# Substitutions in a nanobody designed against SdhE

## The starting design

The starting design is a nanobody (VHH) that sets all three CDR loops against a largely helical face of its target, the FAD assembly factor SdhE from Alphaproteobacteria. All structures and binding effects described here are computed, not measured.

Target sequence: MAGHMNRELLLKEVKYRASYRGTLELDNVCRSLLPHLESLDDAELAAIAELLQQGENHLMSWLVEGGDVPEEWQLQVGLVRHFFKNRDKAVA

Starting nanobody: QVQLQESGGGLVQAGGSLRLSCAASGSIFRLSRMGWYRQAPGKQRELVAAIDIGGVAEYANSVKGRFTISRDNAANTVYLQMNSLKPEDTAVYYCNVDRLVGARRTEDYWGQGTQVTVSS

Numbering is sequential along each chain, without an antibody scheme, and residues belong to the nanobody unless marked as the target's.

In CDR1, Arg30 forms a salt bridge with target Glu44 and a hydrogen bond to the backbone of target Ser39, while Leu31 rests against target Glu44, Leu75 and Leu79. In CDR2, Ile53 meets target Leu79 and His82, and the Gly54 backbone hydrogen-bonds to target Lys85. In CDR3, Leu100 lies across target Ala47, Leu75 and Gln76, Ala103 sits against target Ala46 and Glu50, and Arg104 pairs with target Glu50 beside Trp73. Each mutant is compared with its parent, the best design up to that point.

## Glycine in place of Ser32, arginine in place of Asp98

For glycine at 32 with arginine at 98, the predicted call is far better. Both original residues only graze target Leu75, as does Gly32. Arg98 packs against that leucine and forms a salt bridge with target Glu71. Elsewhere, Leu100 gains target Glu44 and Leu31 loses its packing. Reversing the charge near a glutamate plausibly helps, although neither substitution is tested alone. This mutant becomes the parent.

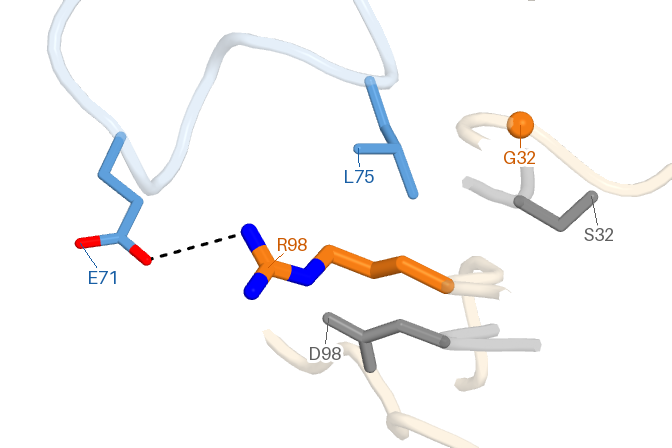
Arginine in place of Asp98 and glycine in place of Ser32 near target Glu71 and Leu75, with old side chains gray, new ones orange and target residues blue. Each close-up shows one of several predicted models, with close polar atoms joined by dashes; the discussion ignores those that don't recur across predictions.

## Tyrosine in place of Gly54, isoleucine in place of Ala103

Tyrosine at 54 and isoleucine at 103 are together predicted to be highly detrimental to binding. In the parent, the Gly54 and Ala103 backbones hydrogen-bond to target Lys85 and Gln76, respectively. The mutant cannot be placed reliably, so crowding by the larger side chains is only a conjecture.

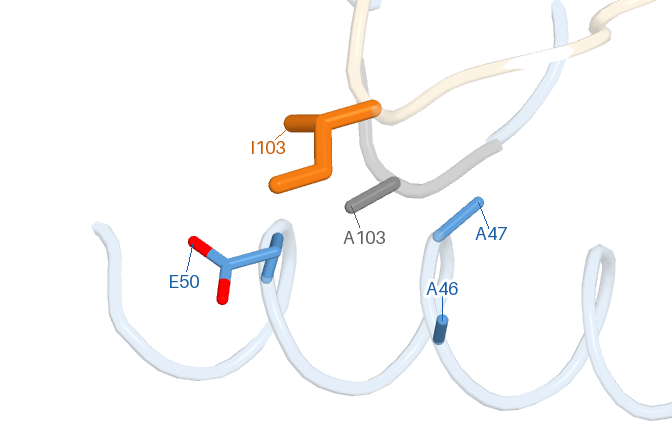
Isoleucine in place of Ala103, with target Ala46, Ala47 and Glu50.

## Isoleucine in place of Ala103, valine in place of Thr106

The computed outcome of isoleucine at 103 with valine at 106 is a strongly destabilized complex. Ile103 touches target Ala46 and Glu50 but loses the backbone hydrogen bond to target Gln76, and Arg104 no longer packs against target Glu50. Position 106 stays marginal to target Leu75. Both mutants carrying Ile103 fare badly, suggesting that a branched side chain fits poorly here.

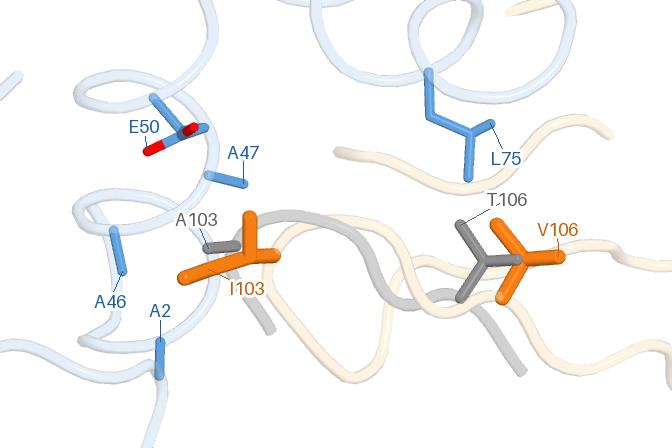
Isoleucine in place of Ala103 and valine in place of Thr106, with target Ala46, Glu50 and Leu75.

## Phenylalanine in place of Gly32, glutamine in place of Arg104

With phenylalanine at 32 and glutamine at 104, predicted binding falls sharply. Neutral glutamine cannot reproduce the salt bridge from Arg104 to target Glu50, and phenylalanine adds bulk where glycine only brushes target Leu75. No dependable model of the complex emerges to distinguish these explanations.

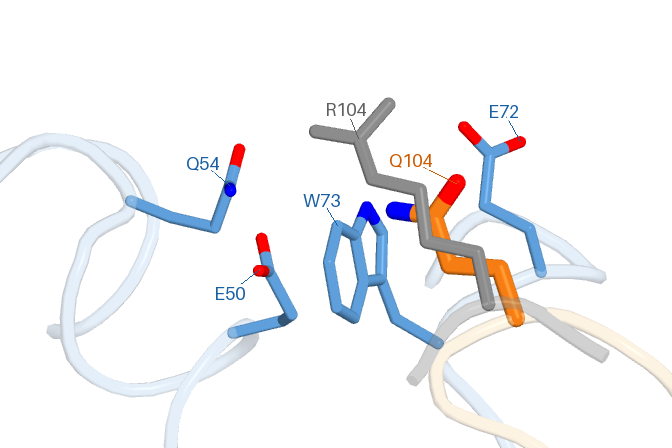
Glutamine in place of Arg104, with target Glu50 and Trp73.

## Valine in place of Ile53

Valine at 53 is predicted to make a better binder. One carbon smaller than isoleucine, it keeps the contacts with target Leu79 and His82. Leu31 regains target Leu79, while Arg30 gives up its salt bridge with target Glu44. The smaller side chain may let CDR1 and CDR2 settle more comfortably against the helix. Val53 is carried forward.

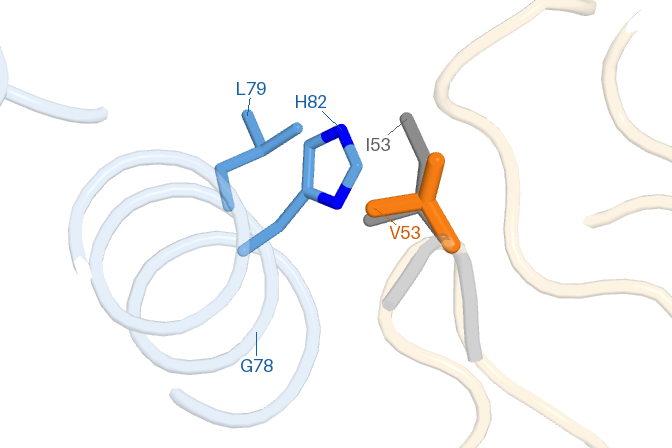
Valine in place of Ile53, with target Gly78, Leu79 and His82.

## Valine in place of Leu100, serine in place of Gly102

Applied to the new parent, valine at 100 and serine at 102 are predicted to be detrimental to binding. Leu100 spans target Glu44, Ala47, Leu75 and Gln76, whereas valine reaches only target Ala43 and Ala47. Position 102 remains peripheral. Valine seems too short to bridge the two helices, though hydrogen bonds also shift in CDR1 and CDR2.

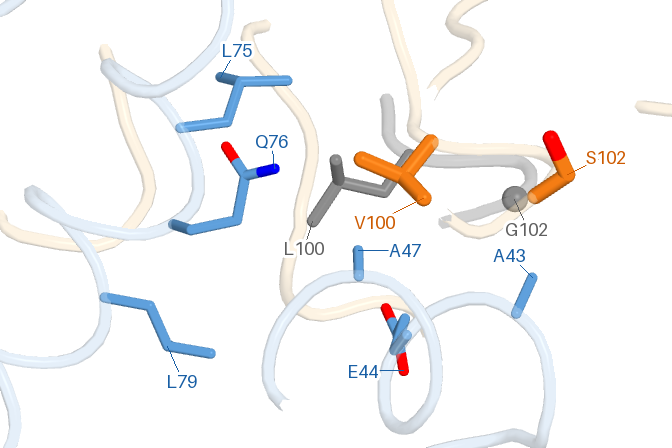
Valine in place of Leu100 and serine in place of Gly102, with target Ala43, Ala47, Leu75 and Gln76.

## Asparagine in place of Asp52, isoleucine in place of Arg104

Asparagine at 52 with isoleucine at 104 greatly destabilizes the modelled complex. Asp52 scarcely reaches target Gly78, while Arg104 engages target Glu50 and Trp73. Losing the arginine is therefore the likelier cause, but the mutant has no trustworthy pose to confirm it.

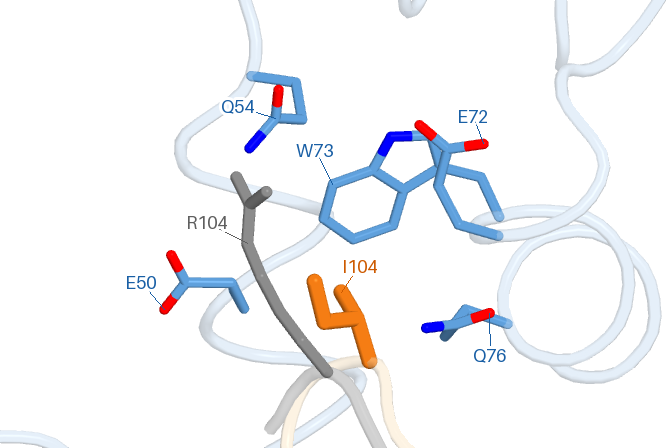
Isoleucine in place of Arg104, with target Glu50, Trp73 and Gln76.

## Glycine in place of Arg33, asparagine in place of Gly102

With glycine at 33 and asparagine at 102, expected binding drops steeply. Gly33 lacks the side chain that lies against target Leu75, and Asn102 may restrict a flexible stretch of CDR3 near target Ala43 and Ala47. The mutant's placement is too uncertain to show whether either matters.

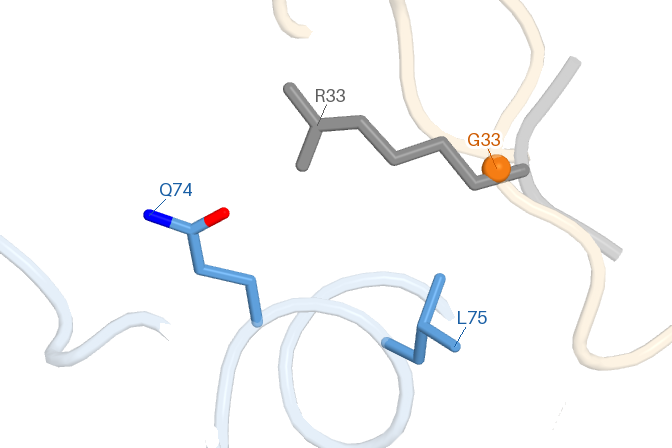
Glycine in place of Arg33, with target Gln74 and Leu75.

## Glycine in place of Arg33, glutamate in place of Asp52

For glycine at 33 with glutamate at 52, the prediction is essentially no difference. Position 33 largely loses target Leu75, but glutamate, longer than aspartate, contacts target Gly78 and forms a salt bridge with target Arg81. Gly54 also gains a backbone hydrogen bond to target Gly78. Gains and losses may cancel, and the parent is retained.

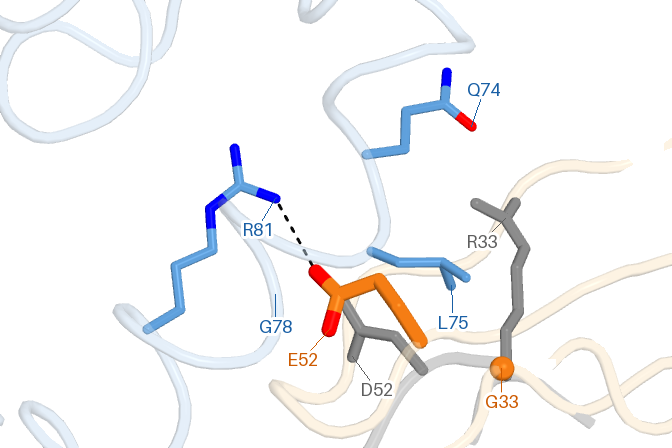
Glutamate in place of Asp52 and glycine in place of Arg33, with target Leu75, Gly78 and Arg81.

## Phenylalanine in place of Leu31, lysine in place of Leu100

Phenylalanine at 31 with lysine at 100 is predicted to be very harmful to binding. Phe31 extends leucine's contact with target Leu79 to target Leu40 and Phe83. Lys100 loses target Glu44 but hydrogen-bonds to the backbone of target Glu72, and Arg104 leaves target Trp73. The contacts alone do not explain so large a loss; partly burying a charge between target Ala47 and Leu75 might.

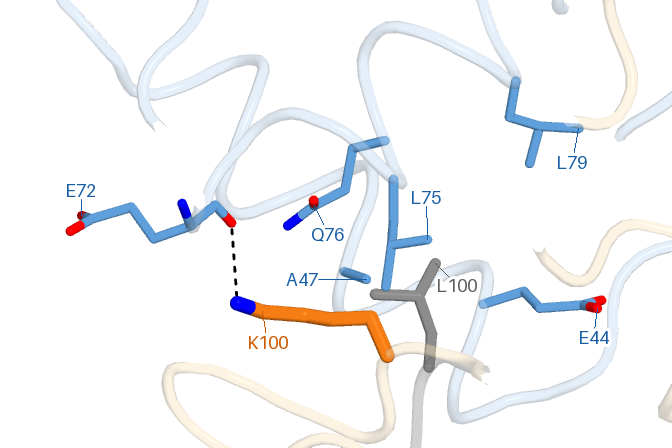
Lysine in place of Leu100, with target Ala47, Glu72, Leu75 and Gln76.

## Glutamate in place of Arg99

Glutamate at 99 is computed to destabilize the complex severely. Arg99 forms a salt bridge with target Asp41, whereas glutamate merely skims target Leu75. As the only substitution, it accounts for the loss, probably by both removing an ion pair and bringing negative charge toward target Asp41 and Glu44.

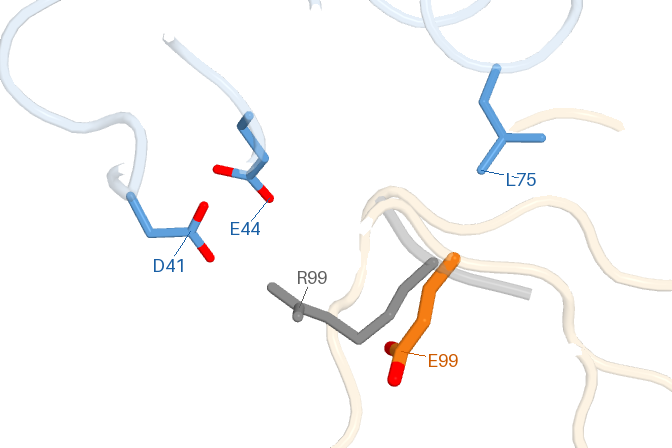
Glutamate in place of Arg99, with target Asp41, Glu44 and Leu75.

## Tyrosine in place of both Arg98 and Arg104

With tyrosines at 98 and 104, predicted binding falls a long way. The parent's arginines pair with target Glu71 and Glu50, respectively. Tyrosine offers packing surface but no positive charge, so the loss of both salt bridges is a reasonable explanation, although the mutant's pose is unresolved.

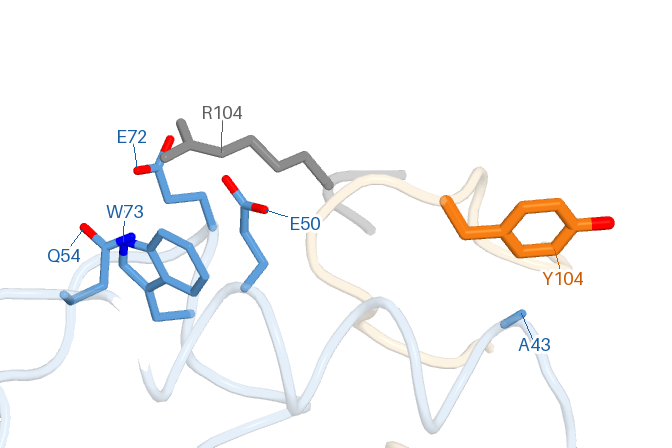
Tyrosine in place of Arg104, laid onto the parent's pose, with target Glu50 and Trp73.

## Isoleucine in place of Arg104

For isoleucine at 104 alone, the computed call is far worse. The salt bridge with target Glu50 and the packing against target Trp73 disappear, leaving a glancing contact with the glutamate. A restored salt bridge from Arg30 to target Glu44 does not compensate. This mutant isolates Arg104, whose long stem and charged tip appear to suit an acid beside an aromatic ring.

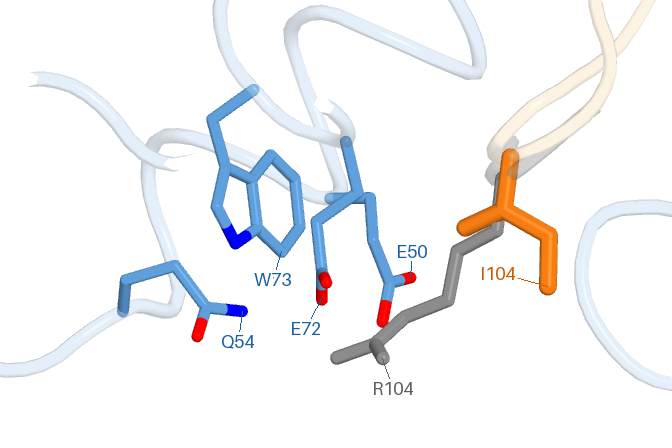
Isoleucine in place of Arg104, with target Glu50, Glu72 and Trp73.

## Tyrosine in place of Arg33, isoleucine in place of Arg104

Tyrosine at 33 combined with isoleucine at 104 is expected to be strongly detrimental to binding. Without a reliable pose, it is unclear whether tyrosine keeps the contact of Arg33 with target Leu75. Ile104 is damaging by itself, so the result shows only that Tyr33 does not rescue it.

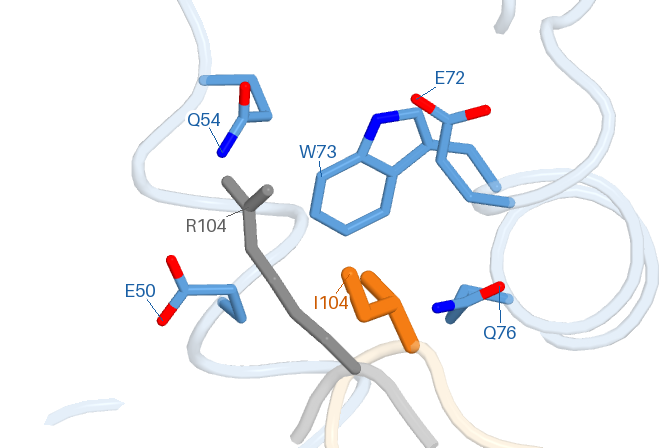
Isoleucine in place of Arg104, with target Glu50, Gln54, Trp73 and Gln76.

## Valine in place of Gly54, tryptophan in place of Arg99

The predicted outcome of valine at 54 with tryptophan at 99 is a much less stable complex. Val54 gains packing against target Arg81 and His82 but loses the backbone hydrogen bond to target Lys85. Trp99 forfeits the salt bridge with target Asp41. That loss echoes the Glu99 mutant, although either substitution could contribute.

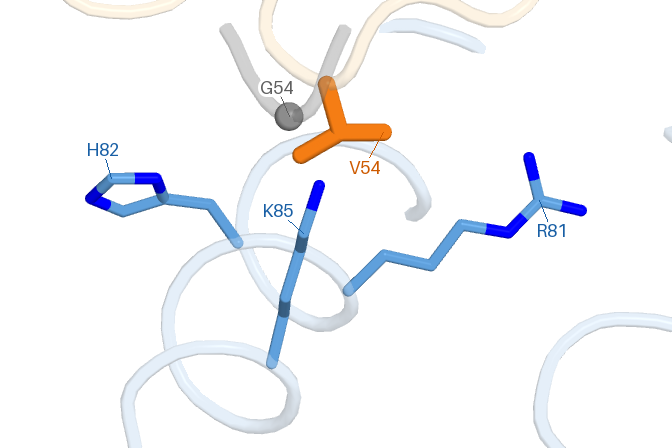
Valine in place of Gly54, with target Arg81, His82 and Lys85.

## Tyrosine in place of Leu31, alanine in place of Gly54

With tyrosine at 31 and alanine at 54, predicted binding rises. Where leucine meets only target Leu79, Tyr31 also lies against target Leu40, His82 and Phe83, and it hydrogen-bonds to target Ser39 as Arg30 lets go of that residue. Ala54 adds contact with target Arg81 and His82 while keeping the bond to target Lys85, and Arg99 gains a salt bridge with target Glu44. Both substitutions seem to fill available space, and their contributions cannot be separated. This mutant becomes the parent.

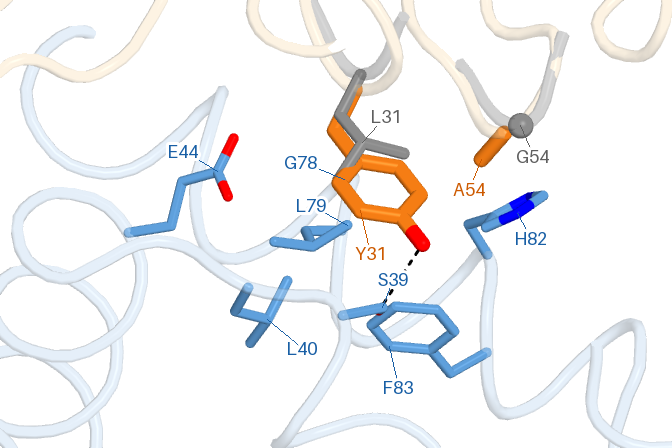
Tyrosine in place of Leu31 and alanine in place of Gly54, with target Ser39, Leu40, Leu79, His82 and Phe83.

## Serine in place of Arg30, isoleucine in place of Val53

Serine at 30 with isoleucine at 53 is predicted to be worse. Arg30 now only brushes target Ser39, and serine makes no lasting contact. Ile53 keeps valine's packing but lacks the backbone hydrogen bond that Val53 makes to target His82 in this parent. Tyr31 also loses target His82, and Arg99 loses target Glu44, so the cost may be partly indirect.

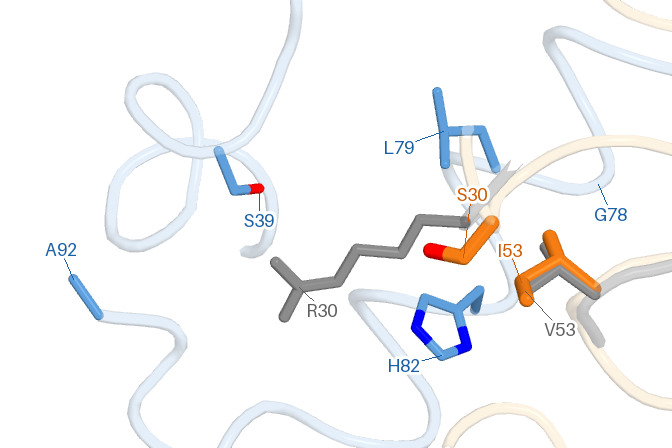
Isoleucine in place of Val53 and serine in place of Arg30, with target Ser39, Leu79 and His82.

## Isoleucine in place of Val53, glycine in place of Arg105

Isoleucine at 53 with glycine at 105 is predicted to be roughly neutral for binding. Target His82 again loses its hydrogen bond with position 53 and its contact with Tyr31, while neither residue at 105 steadily engages the target. Ile53 thus appears tolerable here, which points tentatively to Ser30 in the preceding mutant. The parent is kept.

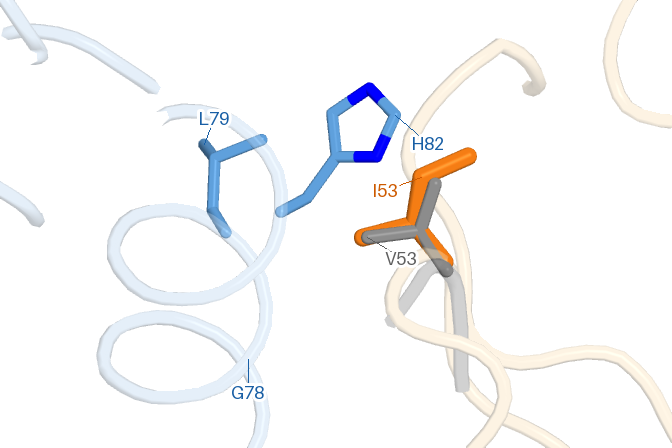
Isoleucine in place of Val53, with target Gly78, Leu79 and His82.

## Serine in place of Val53, leucine in place of Val101

Serine at 53 with leucine at 101 strongly destabilizes the modelled complex. Ser53 retains target His82 but loses target Leu79, and position 101 stays at the fringe of target Ala43. The bonds from Tyr31 to target Ser39 and from Arg99 to target Glu44 also break. A small polar residue probably covers the target leucine poorly, though Leu101 may share the blame.

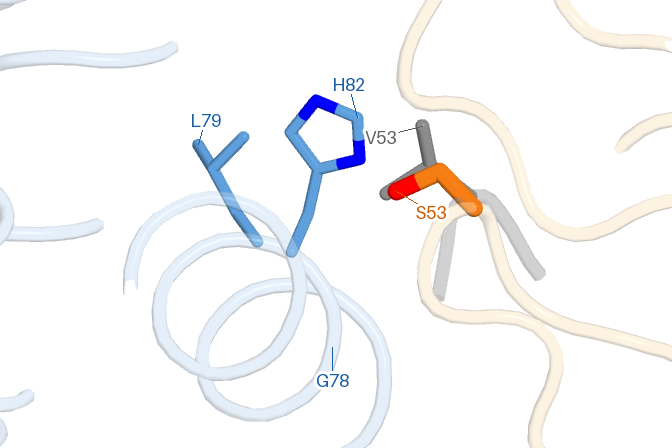
Serine in place of Val53, with target Gly78, Leu79 and His82.

## The resulting design and the preferences of SdhE

The best design carries Tyr31, Gly32, Val53, Ala54 and Arg98. It is predicted to bind far better than the starting nanobody, through a confidently modelled interface.

Final sequence: QVQLQESGGGLVQAGGSLRLSCAASGSIFRYGRMGWYRQAPGKQRELVAAIDVAGVAEYANSVKGRFTISRDNAANTVYLQMNSLKPEDTAVYYCNVRRLVGARRTEDYWGQGTQVTVSS

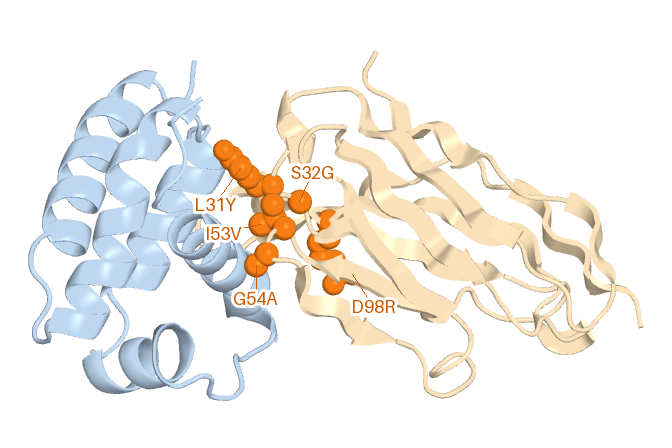
The whole final complex, with the target pale blue, the nanobody pale orange and side chains that differ from the start as orange spheres.

The predictions favor CDR3 arginines facing the target's acids: Arg98 at target Glu71, Arg99 at target Asp41 and Glu44, and Arg104 at target Glu50 and the adjacent Trp73. Single substitutions support Arg99 and Arg104 most directly.

For the less polar surface, they favor tyrosine at 31 against target Leu40, Leu79, His82 and Phe83, a compact hydrophobic residue such as valine at 53 against target Leu79, and leucine at 100 spanning target Ala47 and Leu75. Small residues, alanine in this design, appear to suit 54 and 103. Arg33 also covers target Leu75, but it can be given up when Glu52 accompanies the change.

Above all, the predictions argue against removing or reversing the positive charges that pair with the target. On the weaker evidence of double mutants, they also disfavor bulk at 54 or 103, a shorter or charged residue at 100, and a polar one at 53.